Interviewer: The target is Immunity protein 50 from Bacillaceae, with this sequence: MINNIDLITAKTGRFSLGDFKYIVGFFLSFQIELSEKTSLLDIDYIYEVDNNQYIIRLRFYHPEDINFESGGPYHQINFTIDDIRDCGWEDKNYKVFDYEDETLRFYCTQIEVISVKETVYII

The binder is a nanobody, which starts as: QVQLQESGGGLVQPGGSLRLSCAASGSVSNIYSQGWYRQTPGNQRELVATIASDGKIDYADSLKGRFTISRENAENTVYLQMNSLKPEDTAIYYCKYVLLLAPWDAEDYWGQGTQVTVSS

Numbering runs sequentially along each chain, with no antibody scheme. Where do the two meet?

Designer: Mostly along the target's N-terminal stretch. Binder Tyr32, in CDR1, lies against target Met1, Ile5 and Asp6 and hydrogen bonds to the backbone of Ile2, Asn4 and Ile5. Its neighbour Ser33 bonds to target Asp6. In CDR3, Trp104 sits among target Met1, Ile2, Leu17, Ile81 and Tyr94, while binder Asp105, Ala106 and Asp108 follow the target from Ser16 back to Thr9. These structures, like every shift in binding discussed here, are predictions rather than measurements.

Interviewer: What happens with Ser53 to Gly in the binder's CDR2, together with Ala106 to Met in CDR3?

Designer: Computed binding falls sharply, so the starting design remains our reference. Ser53 has no lasting contact, while Ala106 makes a backbone hydrogen bond with target Phe15. The mutant cannot be placed reliably on the target. Methionine may crowd that backbone pairing, or glycine may loosen CDR2, but their effects cannot be separated.

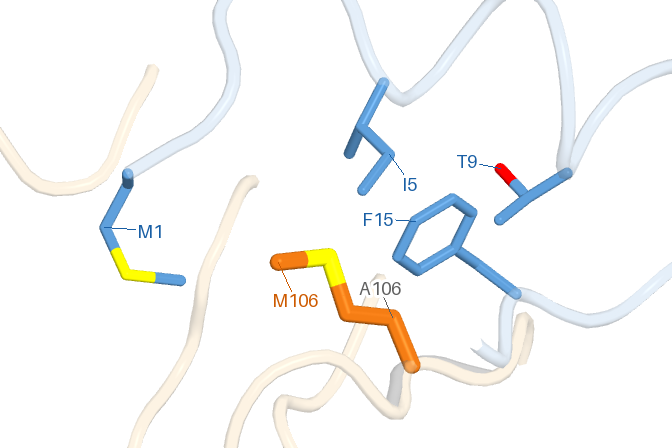
Binder Ala106 to Met, with the old side chain in gray, the new one in orange, and target Met1, Ile5, Thr9 and Phe15 in blue. The close-ups each come from a single predicted structure, whose polar contacts are dashed; the text follows the consensus of the predictions, so the two can differ.

Interviewer: And Ser53 to Gly paired with Asp108 to Tyr, in CDR3?

Designer: That is a far poorer predicted binder than the reference. Asp108 rests against target Thr9 and Gly13, hydrogen bonding to the first and pairing backbones with the second. No dependable binding mode emerges for the mutant. A ring may be too bulky there, although the glycine could also contribute.

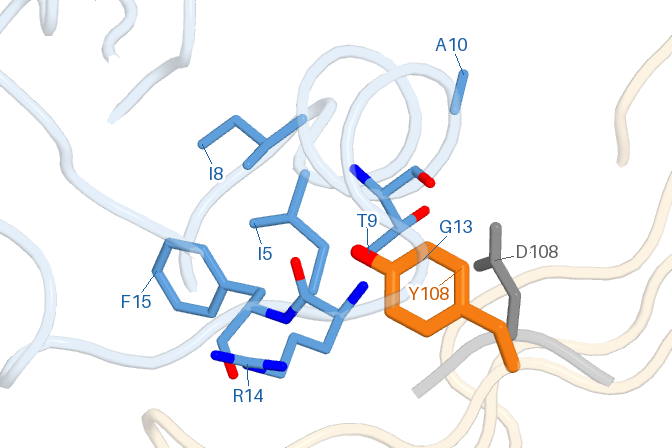
Asp108 to Tyr, laid onto the earlier design's pose, near target Thr9, Ala10 and Gly13.

Interviewer: How about Lys56 to Asn, in CDR2?

Designer: Computed binding stays about level, and the reference stands. Neither side chain holds a steady contact with the target, which probably explains why removing the charge matters so little.

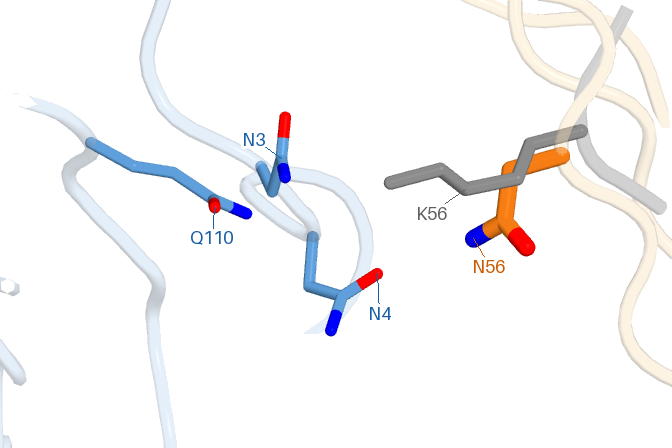
Lys56 to Asn, with target Asn3, Asn4 and Gln110.

Interviewer: What does Tyr32 to Leu do in CDR1?

Designer: The modelled interaction gets much weaker. Tyrosine offers a ring to lie on target Met1 and Ile5 and a hydroxyl to meet the nearby backbone. Leucine is hydrophobic too, but its shorter side chain cannot hydrogen bond, which may be why the mutant finds no convincing position.

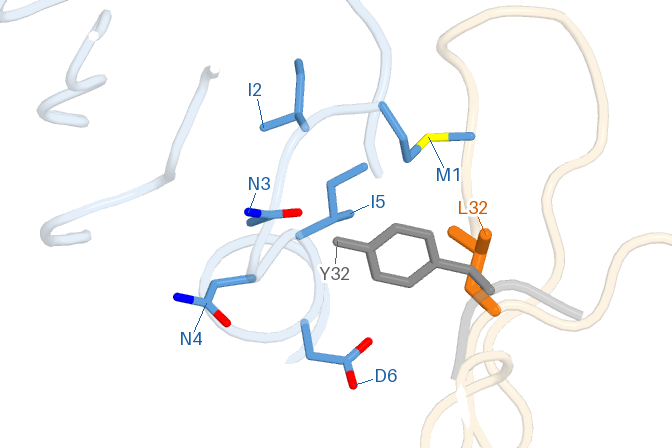
Tyr32 to Leu, beside target Met1 through Asp6.

Interviewer: And Lys96 to Tyr, at the base of CDR3?

Designer: The modelled interaction gets much stronger, and this mutant becomes the reference. Lysine only grazes target Asp6, Thr9 and Ala10. Tyrosine hydrogen bonds to Thr9 and the backbone of Ala10, and rests against Ala10 as well. Binder Tyr37, in the framework, now also meets Ala10, and binder Val98 meets Asp6. Two hydrogen bonds disappear, from binder Ser33 to target Asp6 and from binder Asp108 to target Thr9. A snugger fit along the target helix seems to outweigh them.

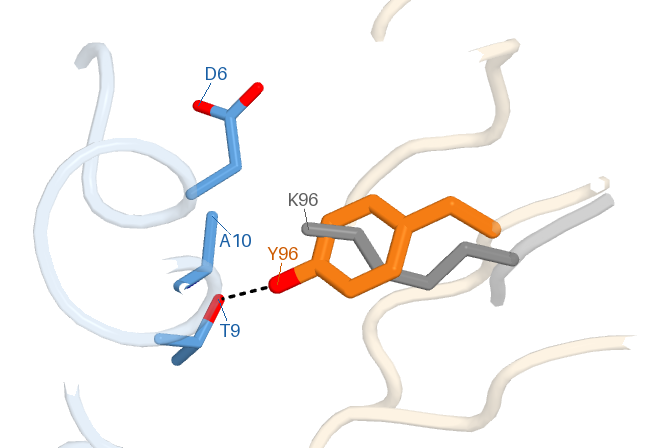
Lys96 to Tyr, with target Asp6, Thr9 and Ala10.

Interviewer: With Tyr96 in place, what comes of Tyr32 to Met?

Designer: It scores far below the new reference, and its placement is uncertain. Methionine is flexible and might in principle adapt to target Met1 and Ile5, but like leucine it has neither ring nor hydroxyl. Hydrophobicity alone appears insufficient here.

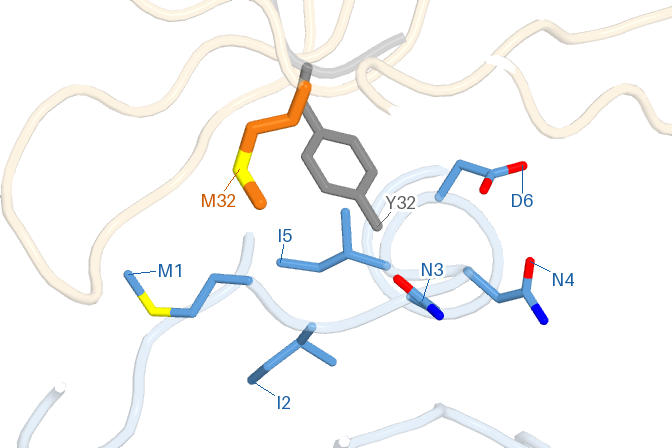
Tyr32 to Met, beside target Met1 through Asp6.

Interviewer: What about Asp108 to Trp?

Designer: Computed binding drops steeply. Aspartate fits against target Thr9 and Gly13, whereas tryptophan yields no trustworthy complex. This time the change stands alone, so the loss belongs to position 108. The large indole plausibly keeps the binder's backbone from reaching that of Gly13.

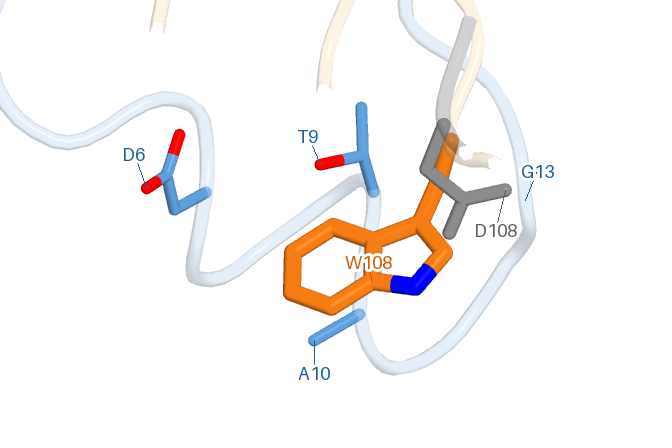
Asp108 to Trp, with target Asp6, Thr9, Ala10 and Gly13.

Interviewer: Suppose CDR3 takes both Pro103 to Glu and Trp104 to Phe.

Designer: That is a better predicted binder, and both changes enter the reference. Proline has no regular partner, but glutamate forms a salt bridge with target Arg85 and lies against Asp83, despite their like charges. Phenylalanine keeps tryptophan's contacts with target Ile2, Leu17, Ile81 and Tyr94, giving up Met1 and a hydrogen bond to the Ile81 backbone. The smaller ring seems adequate for this hydrophobic pocket and the salt bridge may help, but neither change can be credited alone.

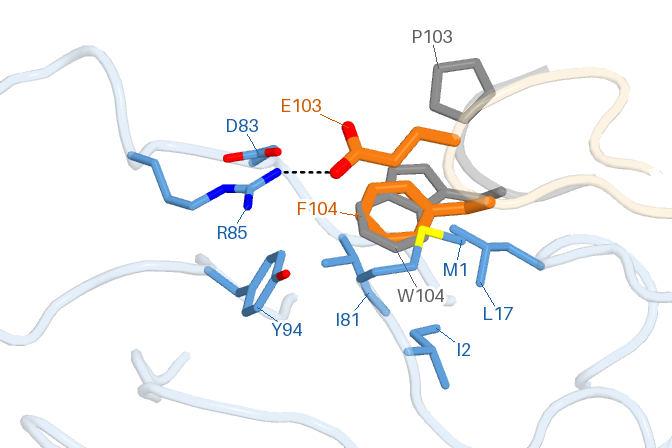
Pro103 to Glu and Trp104 to Phe, with target Ile2, Leu17, Ile81, Asp83, Arg85 and Tyr94.

Interviewer: Further along that loop, how do Glu107 to Asp and Asp108 to Tyr fare together?

Designer: They score far below the reference. Glu107 only brushes target Gly13 and Arg14, while Asp108 holds the backbone link to Gly13. With both changed, the model cannot settle on an arrangement. That fits the idea that 108 has little room for a ring, though shortening 107 may cost something too.

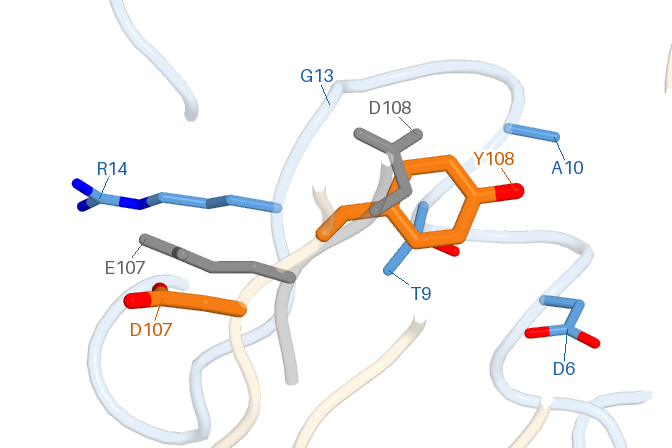
Glu107 to Asp and Asp108 to Tyr, near target Thr9, Gly13 and Arg14.

Interviewer: What is the effect of Asp58 to Asn, in CDR2?

Designer: Computed binding goes up, so Asn58 is carried forward. Aspartate makes no persistent contact, whereas asparagine hydrogen bonds to target Asn4. The amide is nearly the same size, but it is neutral and can donate a hydrogen bond as well as accept one, which may make it the better partner.

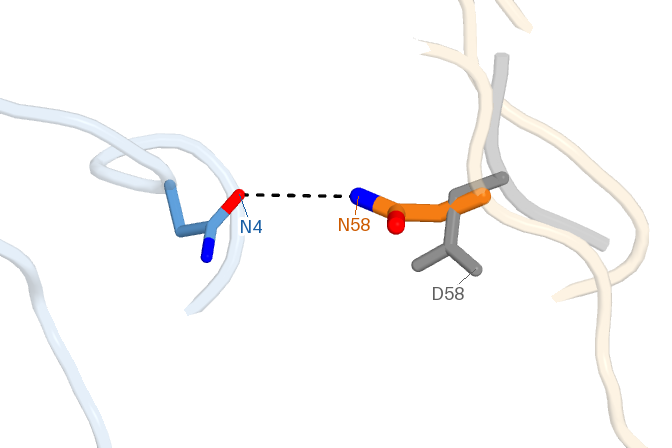
Asp58 to Asn, with target Asn4.

Interviewer: And Tyr32 to Leu combined with Asp54 to Phe, in CDR2?

Designer: The mutant is a much poorer predicted binder, with no reliable position on the target. Asp54 only skims target Met1 and Asn3, while Tyr32 supplies the hydrogen bonds to the N-terminal backbone. Leucine is already damaging by itself in the starting design, so all we learn about Phe54 is that it does not rescue the loss.

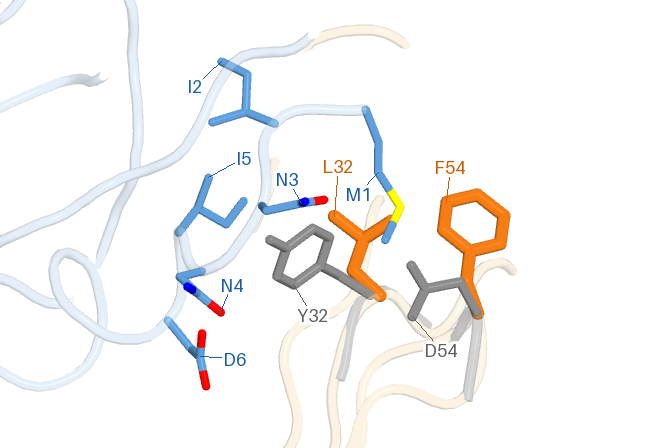
Tyr32 to Leu and Asp54 to Phe, laid onto the earlier design's pose, beside target Met1 through Asp6.

Interviewer: Back in CDR3, what about Val98 to Ser with Phe104 to Glu?

Designer: The modelled interaction becomes far weaker. In the reference, Val98 leans on target Asp6 and Thr9, and Phe104 occupies the hydrophobic pocket. The mutant has no well-defined bound structure. Burying a carboxylate among leucine and isoleucine side chains is probably costly, and serine offers the helix less surface, so either change could be responsible.

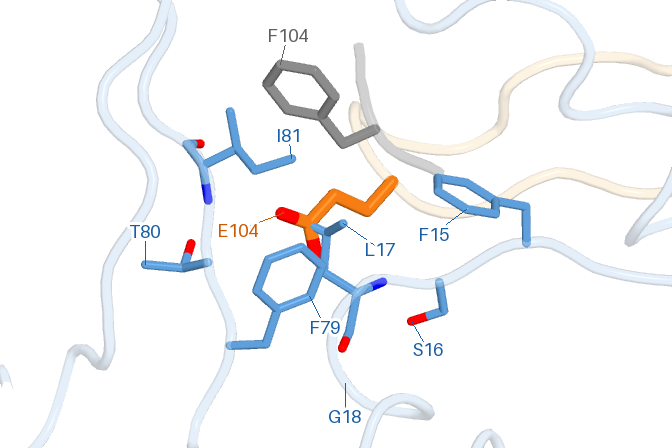
Phe104 to Glu, laid onto the earlier design's pose, near target Phe15, Leu17, Phe79 and Ile81.

Interviewer: How does Phe104 to Tyr compare?

Designer: It scores below the reference. The ring still meets target Ile2, Leu17 and Ile81 but loses Tyr94, and binder Glu103 parts from target Asp83 and Arg85. A salt bridge appears between binder Lys56 and target Glu112, as does a hydrogen bond between binder Asp105 and target Ser16, yet they do not make up the difference. Accommodating the hydroxyl may shift the loop.

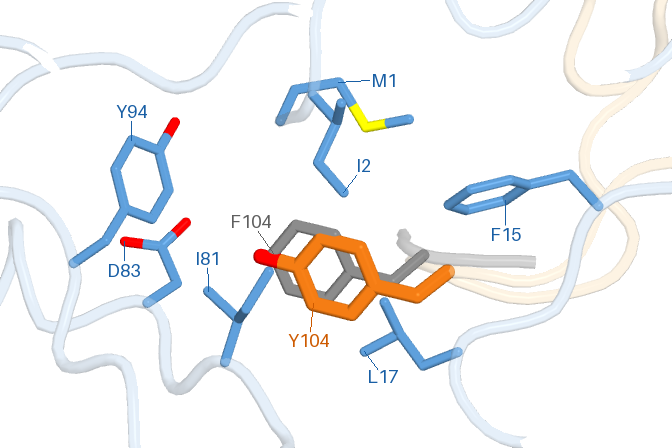
Phe104 to Tyr, with target Ile2, Leu17, Ile81, Asp83 and Tyr94.

Interviewer: And Asp108 to Asn?

Designer: Computed binding goes down. Asparagine keeps the contacts with target Thr9 and Gly13 and even adds a hydrogen bond to the Thr9 backbone, so the local contacts do not explain the decline. Binder Val98, however, comes away from target Asp6 and Thr9, suggesting that the new bond comes at the expense of the fit along the helix.

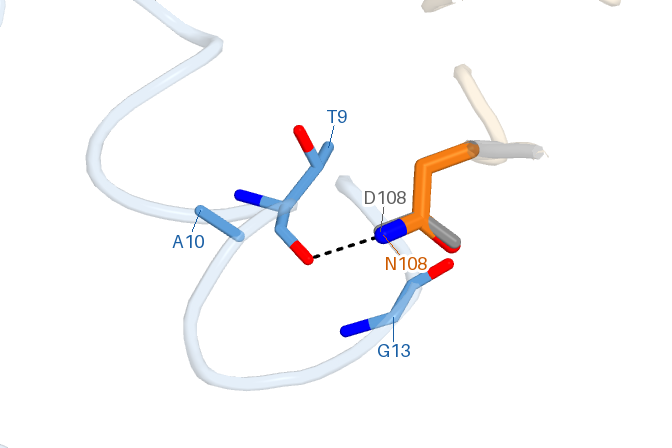
Asp108 to Asn, with target Thr9, Ala10 and Gly13.

Interviewer: In CDR1, what follows from Tyr32 to Trp plus Ser33 to Ile?

Designer: A far poorer predicted binder. Tryptophan still covers target Met1 and Ile5, but tyrosine's hydrogen bonds to the backbone are gone. Isoleucine presses against target Ile5 and Asp6, where serine hardly reaches Asp6. Elsewhere, binder Val98 loses target Asp6 and binder Glu103 loses its salt bridge. The result is consistent with a need for the tyrosine hydroxyl, although the bulkier Ile33 could also displace the binder.

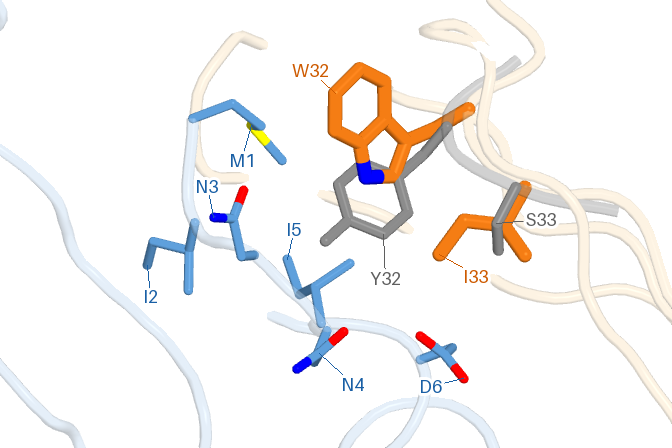
Tyr32 to Trp and Ser33 to Ile, beside target Met1 through Asp6.

Interviewer: What does Ser53 to Thr do in CDR2?

Designer: The modelled interaction is essentially unchanged, and serine stays. Threonine's extra methyl turns a glancing touch on target Met1 into a fuller contact, but an added contact need not bring a benefit.

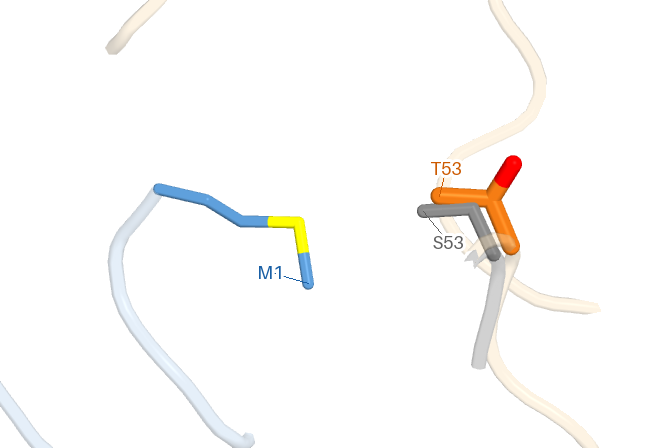
Ser53 to Thr, with target Met1.

Interviewer: And Phe104 to Ile, in CDR3?

Designer: Computed binding goes down a long way. Isoleucine keeps target Leu17 and picks up Met1, but no longer reaches Ile2, Ile81 or Tyr94. Binder Tyr32 loses target Met1 and binder Glu103 loses target Asp83 and Arg85, while binder Asp105 gains contact with target Ser16. A short, branched side chain apparently cannot span the pocket as a flat ring does.

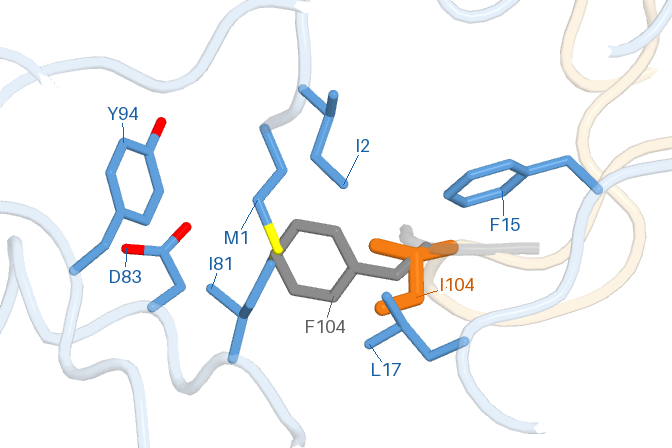
Phe104 to Ile, with target Met1, Ile2, Leu17, Ile81 and Tyr94.

Interviewer: Which design comes out best overall?

Designer: The one carrying Asp58 to Asn, Lys96 to Tyr, Pro103 to Glu and Trp104 to Phe. It is a far better predicted binder than the start, and its interface is modelled with confidence. Its sequence is: QVQLQESGGGLVQPGGSLRLSCAASGSVSNIYSQGWYRQTPGNQRELVATIASDGKINYADSLKGRFTISRENAENTVYLQMNSLKPEDTAIYYCYYVLLLAEFDAEDYWGQGTQVTVSS

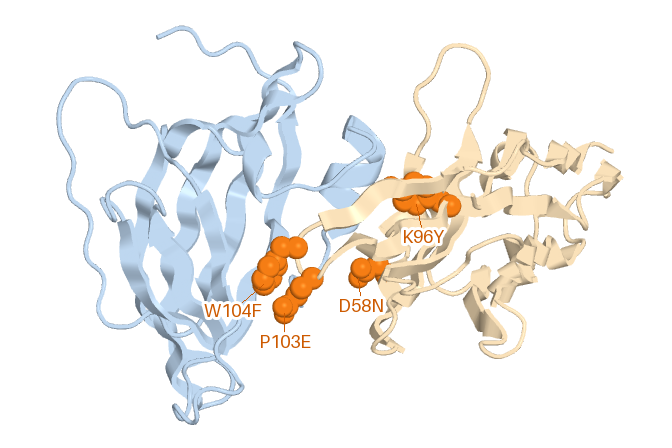
The whole final complex, with the target in pale blue, the binder in pale orange and the side chains that differ from the start as orange spheres.

Interviewer: So what does this target want from a binder?

Designer: The predictions favor tyrosine at binder positions 32 and 96, where it combines close packing with hydrogen bonds, to the target's N-terminal backbone in one case and to Thr9 and Ala10 in the other. Binder Tyr37 and Val98 add to the fit along that helix, and a neutral amide at 58 reaches target Asn4. At 104 they favor phenylalanine for the pocket of target Ile2, Leu17, Ile81 and Tyr94, paired with glutamate at 103 facing target Arg85. Binder Ala106 and Asp108 pair backbones with target Phe15 and Gly13, where small side chains appear to suit.

They argue against replacing Tyr32 with a merely hydrophobic residue, putting isoleucine, tyrosine or probably a charge at 104, and exchanging Asp108 for a large ring or even asparagine. Asparagine at 56 and threonine at 53 make little difference. Any new contact is best judged alongside what it disturbs elsewhere in the modelled interface.